A predicted minibinder interface on a phage ATP-dependent DNA helicase, followed residue by residue

The target was an ATP-dependent DNA helicase from unclassified Caudoviricetes, the tailed bacteriophages; the sequence used may represent only one domain of the protein. Helicases of this class use ATP to separate the strands of duplex DNA.

Target sequence: MNKPQRLILNLKGGDEVRLGGLTLLTVHEVGQPMLKATISAQILKGDEHCIFDHNEDNWKDLESLDSVVVGLGDRLLIGTVEILVASISKRYGEVRLSFQSYDEETAKLLKNLKESLR

The binder was a 70-residue helical minibinder.

Starting binder sequence: MLEYFKEKAKGVTTETDTILLASEMIDYIEDVNPSLLEKYKRKIIDVLEAGGDDALEKVLEIFEEFEKEN

Co-folded model of the target and the binder:
């Protein structure tokens, strides 16, 4: 039984994160509007695209992955990975995202990505 | 600021909240002493990525080290 894998990245506008053959995430804008970031994602494998709705305490389908506005504490499930928005800084144009696996294949890809960045 | 984060830590029961509180500590370090940011950010992130029941305790110890050096 493998442990879930977590990878935390600080990203600026224009940055891309490729999770092997599974997901490509792009950060577009940070801090516009204030305390928000705009991301997009392309699912290469899998089909989940949800955001946690804090008001209803439940997951809701995202209508589009082309322009997703996220805020601090938002949680997204995209393909096979959960994403937590851990920080948004307009001053530095940076967003901090936590990527967490839900399956063994994704965990290995996150581990490999973490090792390649070290 | 250590006392502020220690008080907020008392209410933290989830991994998500641990990451959010630790992220606040990183942001504080960036604001007050950017020259120490990469050192302490790496230490804190390594703890969060490893996880575990004692992750927040370890992050608070790292933040204490920062305040002593700062």
């Amino acid at each position: 039984m493998n442990k879930p894998q977590r990878l935390i990245l600080n990203l600026k506008g224009g940055d891309e994160v490729r999770l092997g053959g599974l997901t490509l995430l792009t950060v577009h804008e940070v801090g516009q509007p204030m305390l928000k970031a705009t991301i997009s994602a392309q699912i290469l494998k899998g089909d989940e695209h949800c955001i946690f709705d804090h008001n209803e305490d439940n997951w809701k389908d995202l209508e589009s992955l082309d322009s997703v506005v996220v805020g601090l504490g938002d949680r997204l499930l995209i393909g096979t990975v959960e994403i937590l928005v851990a920080s948004i800084s307009k001053r530095y144009g940076e967003v901090r995202l936590s990527f967490q696996s839900y399956d063994e294949e994704t965990a290995k890809l996150l581990k490999n990505l973490k090792e390649s960045l070290r | 600021m250590l006392e502020y984060f220690k008080e907020k830590a008392k209410g933290v029961t989830t991994e998500t909240d641990t990451i959010l509180l630790a992220s606040e500590m990183i942001d504080y370090i960036e604001d007050v002493n950017p020259s120490l940011l990469e050192k302490y950010k790496r230490k804190i992130i390594d703890v969060l990525e490893a996880g575990g029941d004692d992750a927040l305790e370890k992050v608070l110890e790292i933040f204490e080290e920062f305040e002593k050096e700062n």

Structures and outcomes alike were computed, not measured: each effect was judged by setting the interface scores of a structure prediction model side by side, so whether any of these designs really binds is unknown.

The site lay mostly on target strands. It combined a greasy strip (Leu7, Ile8, Leu84, Ala86) with many basic side chains (Arg6, Arg75, Arg91, Arg96, Lys114, Arg118) and a few acidic ones, among them Glu82 and Glu94. The binder met it with its second and third helices. In the starting model, helix 2 placed Ile19 and Leu20 against the greasy strip, with Glu15, Ser23, Asp27 and Asp31 facing target arginines. Helix 3 contributed Ile45, Leu48 and Glu49 around target Ile8, and Asp46 paired with target Arg118. Each variant below is compared with the baseline, the best design up to that point.

The first variant combined Ile19Val and Glu49Lys. Ile19, on helix 2, lay against target Arg6 and Leu84. Glu49, on helix 3, covered target Arg6, Leu7, Ile8 and Lys114, formed salt bridges with Lys114 and Arg118, and hydrogen-bonded to the backbone of Ile8. As a variant of the starting design, this pair was predicted to be a much weaker binder of the target. No reliable placement of either new side chain was obtained. The likeliest reason is charge, since a lysine at position 49 would sit among basic target residues, although the shorter Val19 may have contributed.

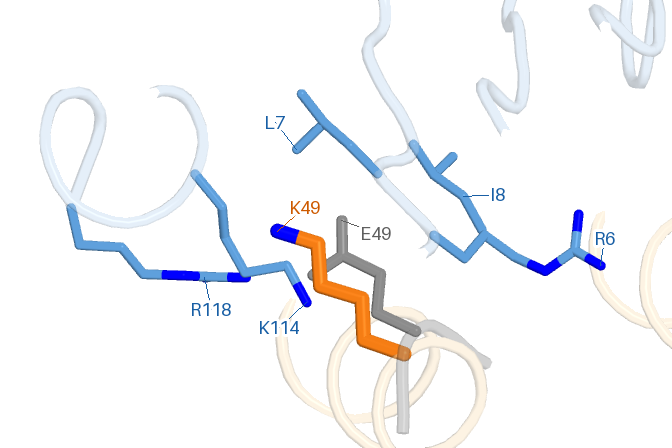
Close-up of Glu49Lys laid onto the earlier design's pose, with the old side chain in gray, the new one in orange and target residues Arg6, Leu7, Ile8, Lys114 and Arg118 in blue. The close-ups each come from a single predicted structure, whose polar contacts are dashed; only those that persist from model to model count as bonds in the text.

The next variant carried Thr16Ile and Lys41Arg. Thr16, on helix 2, rested on target Leu84, while Lys41, on helix 3, made only marginal contact with target Asn10. With both replacements in place, predicted binding to the target was stronger than for the baseline. Ile16 now covered target Arg75 as well as Leu84, and Arg41 lay on Asn10 and formed a salt bridge with Glu94, despite having the like-charged Arg96 nearby. Asp46 lost its salt bridge with Arg118. The gain probably reflects added greasy contact, the new charge pair, or both; the two were not separated. Ile16 and Arg41 were carried forward into the new baseline.

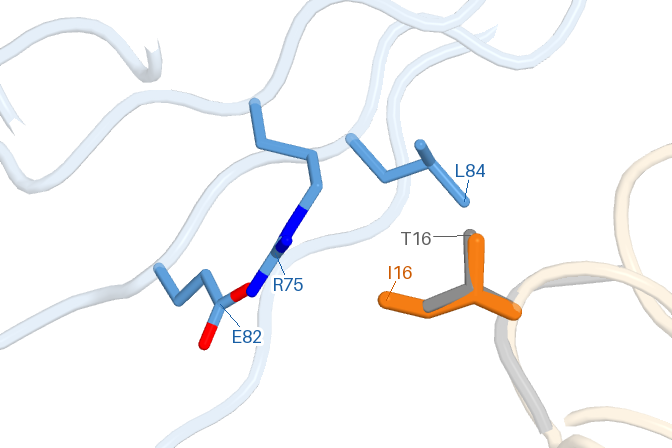
Close-up of Thr16Ile with target residues Arg75, Glu82 and Leu84.

Ser23Ala and Ile45Ala were then made together. Ser23, on helix 2, lay against target Ala86 and hydrogen-bonded to its backbone and to Arg96; Ile45, on helix 3, rested on target Ile8. The reading of this pair was a probable large loss in predicted affinity, and the baseline was kept. Neither alanine could be placed with confidence. Alanine cannot form the side-chain hydrogen bonds of serine and has far less greasy surface than isoleucine, so either change could plausibly have contributed.

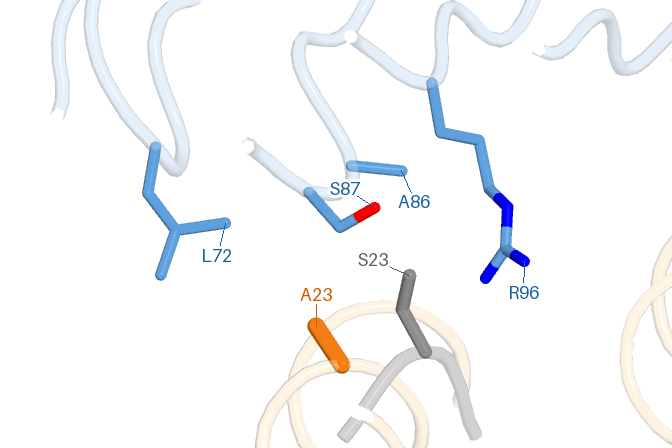
Close-up of Ser23Ala with target residues Leu72, Ala86, Ser87 and Arg96.

Pro34Leu and Ile45Gln came next, both on helix 3. Pro34 only grazed target Tyr92, and Ile45 sat on target Ile8. With these replacements, the target was predicted to be engaged about as well as by the baseline, which was left unchanged. Leu34 had no lasting contact. Gln45 stayed against Ile8, hydrogen-bonded to its backbone and added a hydrogen bond to Asn10. These polar contacts may have offset the loss of a greasy side chain.

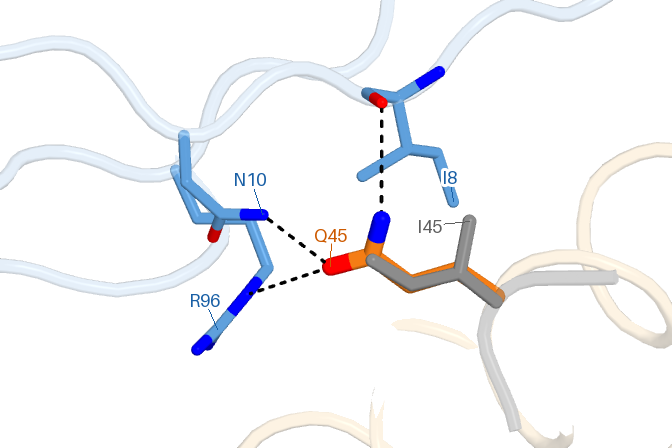
Close-up of Ile45Gln with target residues Ile8, Asn10 and Arg96.

The following variant combined Arg42Leu and Leu48Glu on helix 3. Arg42 had no consistent target contact, whereas Leu48 rested on target Ile8. As a variant of the baseline, this one was predicted to be an equally effective binder, and it was not carried forward. Leu42 came only marginally near Arg118, Glu48 still lay against Ile8, and the salt bridge of Glu49 moved from Lys114 to Arg118. Position 48 may be exposed enough for a charged side chain to be accommodated, though the contacts alone do not prove this.

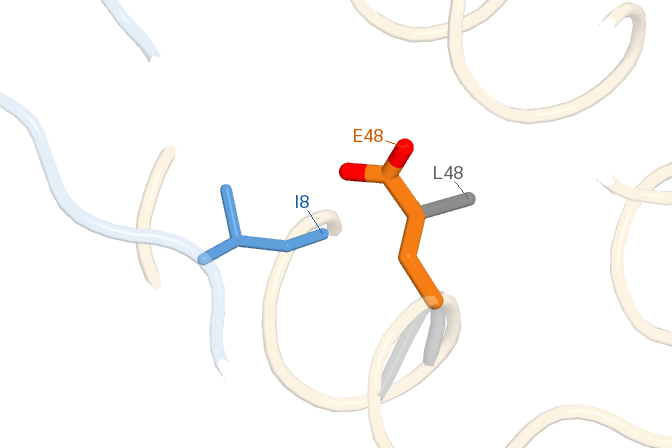
Close-up of Leu48Glu with target residue Ile8.

Ile45Met and Glu49Asp were tried together. Ile45 touched target Ile8; Glu49 covered Arg6, Leu7, Ile8 and Lys114, with a salt bridge to Lys114 and a hydrogen bond to the backbone of Ile8. With this pair in place, predicted binding was far weaker than for the baseline, which stood. Met45 reached both Ile8 and Asn10, and backbone hydrogen bonds appeared from Leu48 to Arg6 and from Ala50 to Lys3. Asp49 kept its hydrogen bond to Ile8 but touched only Lys114 otherwise, without a salt bridge. Aspartate has the same charge as glutamate but is shorter, which probably explains the lost contacts.

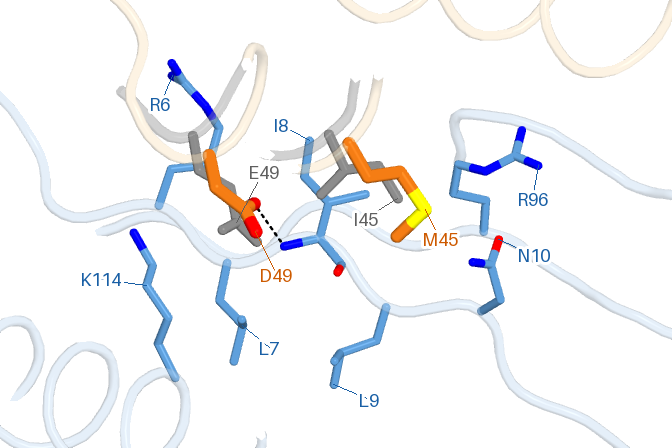
Close-up of Glu49Asp and Ile45Met with target residues Arg6, Leu7, Ile8, Leu9, Asn10, Arg96 and Lys114.

Leu20Val and Leu48Lys were paired next. Leu20, on helix 2, lay against target Gly73, Leu84 and Ala86, and Leu48 against target Ile8. The reading was a probable large loss in predicted affinity, so the baseline remained. Neither new side chain had a trustworthy position. Valine is smaller than leucine and may have filled the greasy patch less completely, but the lysine cannot be excluded as a cause.

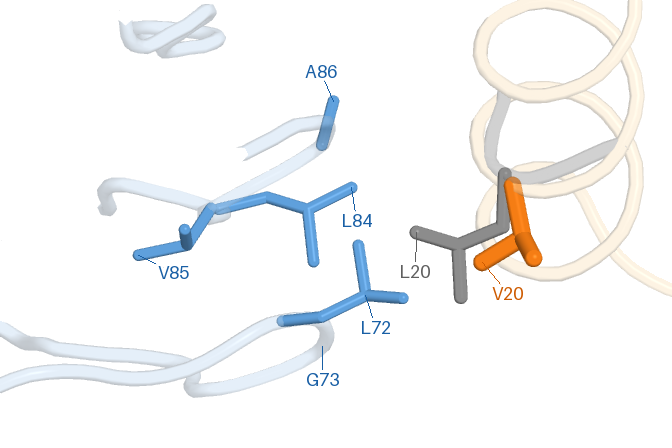
Close-up of Leu20Val laid onto the earlier design's pose, with target residues Leu72, Gly73, Leu84, Val85 and Ala86.

In the next variant, Leu20Asp was joined by Asp27Ser, also on helix 2. Leu20 had the same greasy contacts, while Asp27 formed a salt bridge with target Arg96 and a hydrogen bond with Ser87. The target was predicted to be engaged far worse than by the baseline, and neither replacement was kept. No dependable pose emerged. A charged group facing Leu84 and Ala86 is a poor match, and serine cannot form the salt bridge of aspartate; both probably hurt.

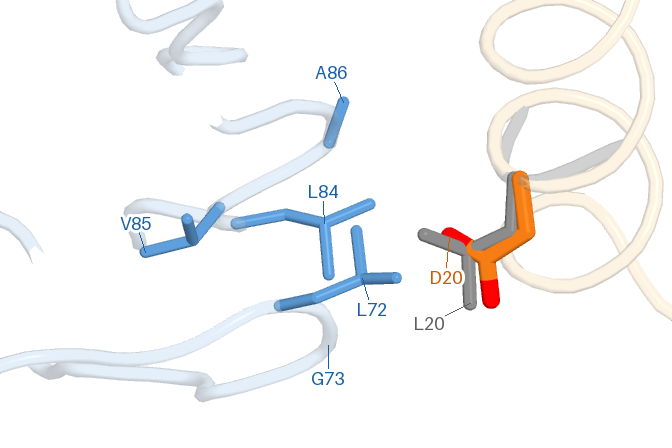
Close-up of Leu20Asp laid onto the earlier design's pose, with target residues Leu72, Gly73, Leu84, Val85 and Ala86.

Leu20Val returned with Leu48Ser, again replacing leucines that met Gly73, Leu84 and Ala86 on one helix and Ile8 on the other. As a variant of the baseline, this was predicted to be a much weaker binder, and the baseline held. The model again gave no secure contacts for either residue. Lost greasy surface is the plausible reason, with the share of each replacement unresolved.

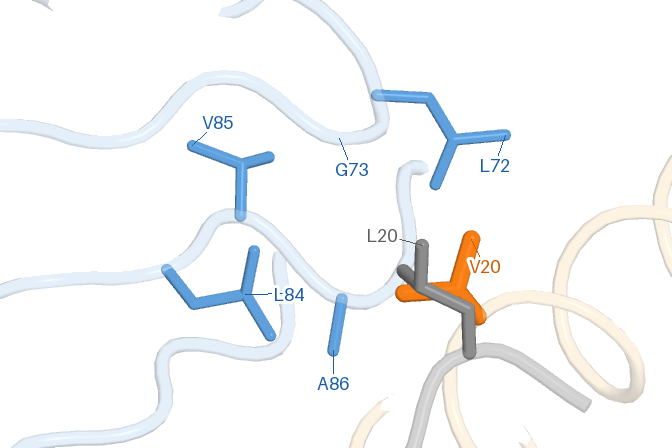
Close-up of Leu20Val with target residues Leu72, Gly73, Leu84, Val85 and Ala86.

Ile16Glu and Arg42Ile were then combined. Ile16, gained earlier, lay against target Arg75 and Leu84; Arg42 had no steady contact. With both in place, predicted binding was about the same as for the baseline, which was retained. Glu16 still touched Leu84 but no longer Arg75, and Ile42 met nothing. Glu49 gained a salt bridge with Arg118. The contacts do not show clearly why the exchange was neutral.

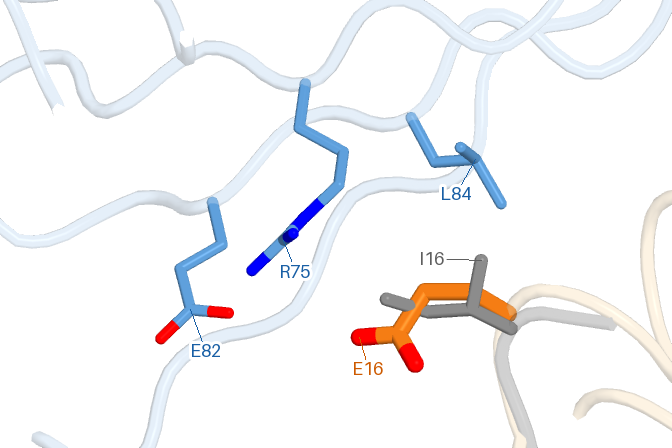
Close-up of Ile16Glu with target residues Arg75, Glu82 and Leu84.

The next pair was Ile45Asn and Asp46Glu. Ile45 rested on target Ile8, while Asp46 had had no steady partner since losing Arg118. The reading was a probable loss in predicted affinity, and the baseline was unchanged. Asn45 still touched Ile8, and Glu46 made only slight contact with Arg118. Asparagine is shorter and more polar than isoleucine, a likely poorer match to Ile8, and no compensating hydrogen bond appeared.

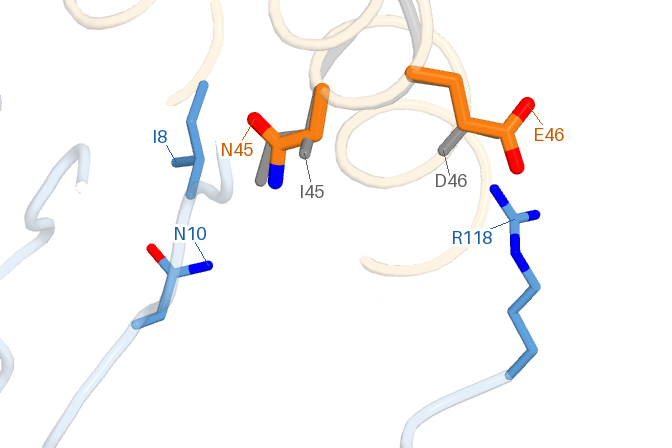
Close-up of Ile45Asn and Asp46Glu with target residues Ile8, Asn10 and Arg118.

Leu20Glu and Glu49Gln were made together, changing the leucine on Gly73, Leu84 and Ala86 and the glutamate that held Lys114 and the Ile8 backbone. The target was predicted to be engaged far worse than by the baseline, which was kept. Neither side chain was placed reliably. The variant put a charge where the target is greasy and removed one where it is basic, and both are plausible causes.

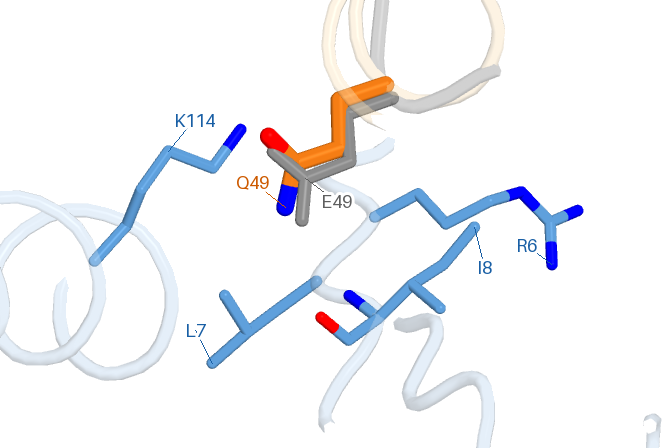
Close-up of Glu49Gln laid onto the earlier design's pose, with target residues Arg6, Leu7, Ile8 and Lys114.

Leu20Val was next combined with Arg41His. Leu20 had its usual greasy contacts; Arg41 lay on target Asn10 and paired with Glu94. As a variant of the baseline, this was predicted to be a much weaker binder and was set aside. Val20 only brushed Leu72 and Ala86, His41 kept a hydrogen bond to Asn10 but no salt bridge, and Ser23 lost its hydrogen bonds to Arg96 and the Ala86 backbone. The smaller valine probably loosened this part of helix 2, though the histidine may share the blame.

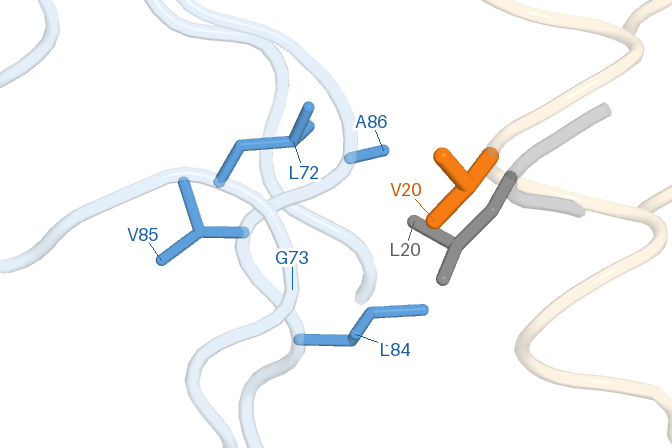
Close-up of Leu20Val with target residues Leu72, Gly73, Leu84, Val85 and Ala86.

Ser23Glu and Asp31Val followed, both on helix 2. Ser23 lay against target Ala86 with hydrogen bonds to its backbone and to Arg96; Asp31 formed a salt bridge with Arg91. With these replacements, predicted binding was far weaker than for the baseline, which stood. Glu23 did form a salt bridge with Arg96, and Glu49 gained one with Arg118, but Val31 touched nothing steadily, Leu20 lost Leu84 and Ala86, and Ile26 lost Arg96. The larger glutamate probably displaced its neighbors, at a cost its new charge pair did not repay.

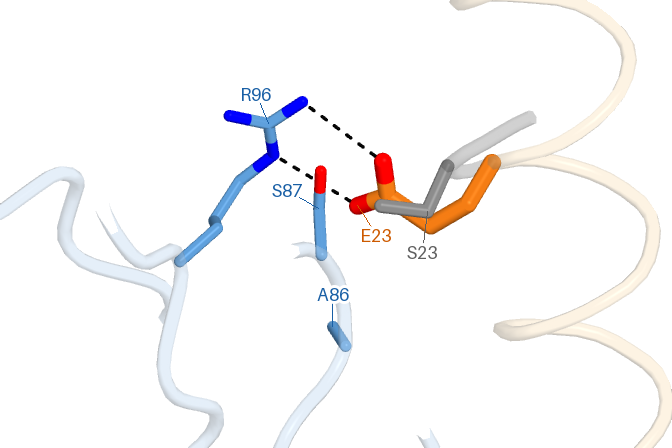
Close-up of Ser23Glu with target residues Ala86, Ser87 and Arg96.

Arg42Gln and Asp46Pro were then introduced on helix 3, at two positions without steady target contacts. The reading was a probable gain in predicted affinity. Neither new side chain touched the target consistently; the only recorded shift was the salt bridge of Glu49, from Lys114 to Arg118. That same shift had accompanied neutral variants, so the contacts do not explain the gain. Gln42 and Pro46 joined Ile16 and Arg41 in the new baseline.

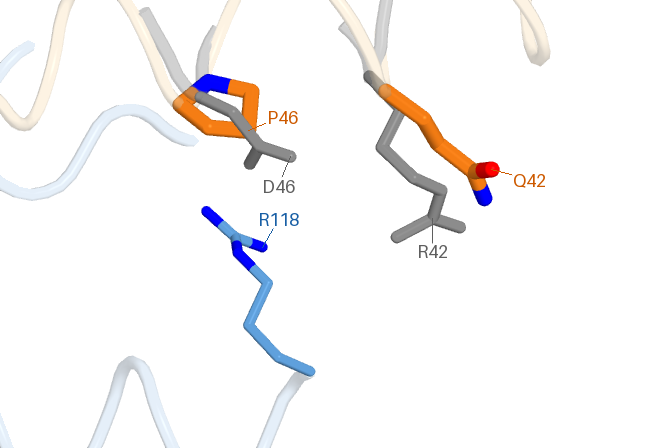
Close-up of Arg42Gln and Asp46Pro with target residue Arg118.

Glu30Leu and Arg41Tyr were tested on this updated baseline. Glu30, on helix 2, lay against target Tyr92 with the like-charged Glu94 close by; Arg41 touched Asn10 and paired with Glu94. The target was predicted to be engaged worse than by the baseline, and the pair was not adopted. Leu30 still met Tyr92, and Tyr41 both touched and hydrogen-bonded to Asn10. Tyrosine, being uncharged, could not keep the salt bridge with Glu94, which is the likeliest reason.

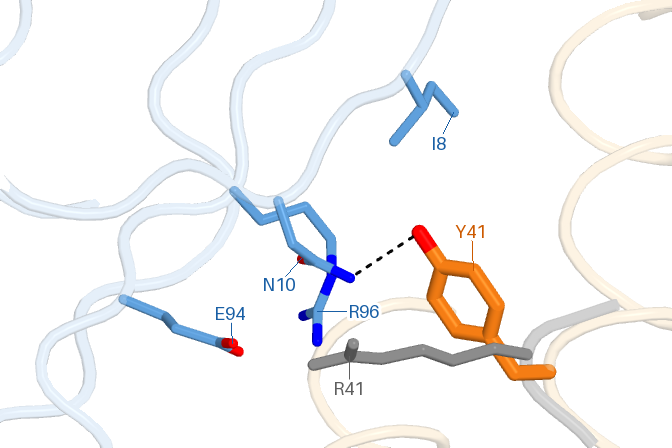
Close-up of Arg41Tyr with target residues Ile8, Asn10, Glu94 and Arg96.

Leu20Gln was paired with Ile45Leu, changing the residues on Gly73, Leu84 and Ala86 and on Ile8. As a variant of the baseline, this was predicted to be a much weaker binder, and the baseline was retained. Leu45 kept its contact with Ile8, but Gln20 had only faint contacts along Leu72 to Ala86. A polar side chain on a greasy surface probably accounts for much of the loss.

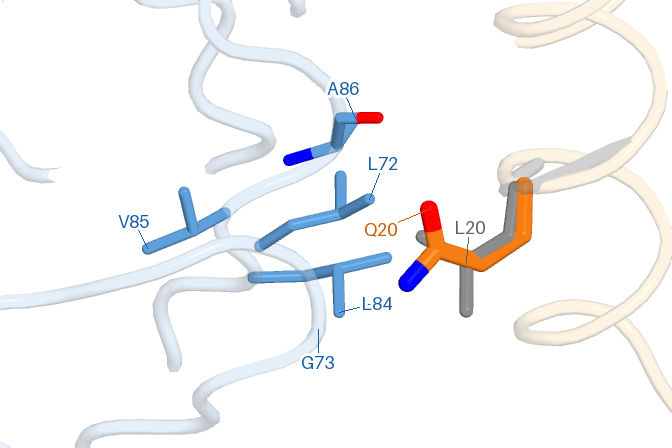
Close-up of Leu20Gln with target residues Leu72, Gly73, Leu84, Val85 and Ala86.

The last variant joined Ser23Ala and Asp27Ser. Ser23 lay against target Ala86 and hydrogen-bonded to Arg96; Asp27 formed a salt bridge with Arg96 and a hydrogen bond with Ser87. With both in place, predicted binding was far weaker than for the baseline. Neither residue was placed confidently. The pair removed two polar partners of Arg96 at once, a probable cause, though their shares cannot be divided.

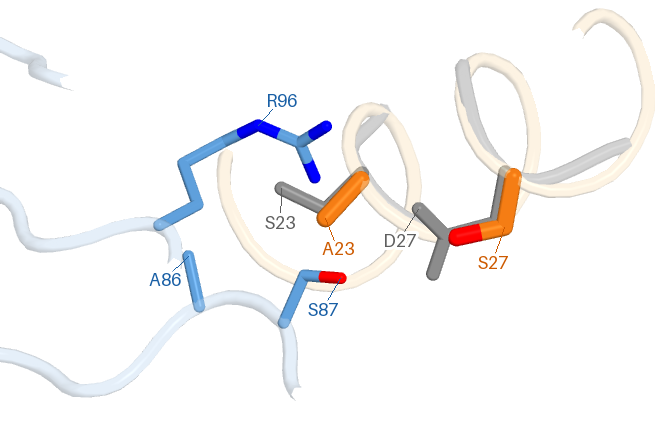
Close-up of Ser23Ala and Asp27Ser laid onto the earlier design's pose, with target residues Ala86, Ser87 and Arg96.

The best design was therefore the start with Thr16Ile, Lys41Arg, Arg42Gln and Asp46Pro, predicted to bind far more strongly than the start, with a confidently modelled interface.

Final binder sequence: MLEYFKEKAKGVTTEIDTILLASEMIDYIEDVNPSLLEKYRQKIIPVLEAGGDDALEKVLEIFEEFEKEN

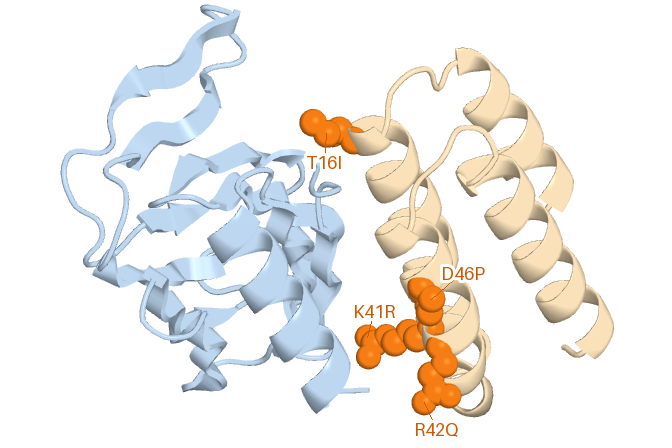
The whole final complex, with the target in pale blue, the binder in pale orange and the side chains that differ from the start as orange spheres.

Taken together, the predictions favor a binder that keeps a leucine at position 20, against target Gly73, Leu84 and Ala86. Valine, aspartate, glutamate and glutamine there all accompanied large losses, always alongside a second replacement. They also favor glutamate at position 49, where both charge and length seem to matter among Arg6, Lys114 and Arg118; lysine, aspartate and glutamine all went with large losses, again never alone. Around target Arg96, a small serine at 23 and an acidic aspartate at 27 appear worth keeping.

Elsewhere there was more room. Position 45 tolerated glutamine beside Ile8 and Asn10, but asparagine came with a loss. Position 48 accepted glutamate, while lysine and serine were tried only beside Leu20Val and remain unjudged. Position 16 can be isoleucine or apparently glutamate, and arginine at 41 suits Glu94 better than histidine or tyrosine seemed to. Positions 42 and 46 carry no steady contact, yet glutamine and proline there came with a gain that the contacts leave unexplained. What the predictions advise against is polar or undersized side chains on the Leu84 and Ala86 patch, and positive or neutral ones at position 49, facing the target's basic cluster.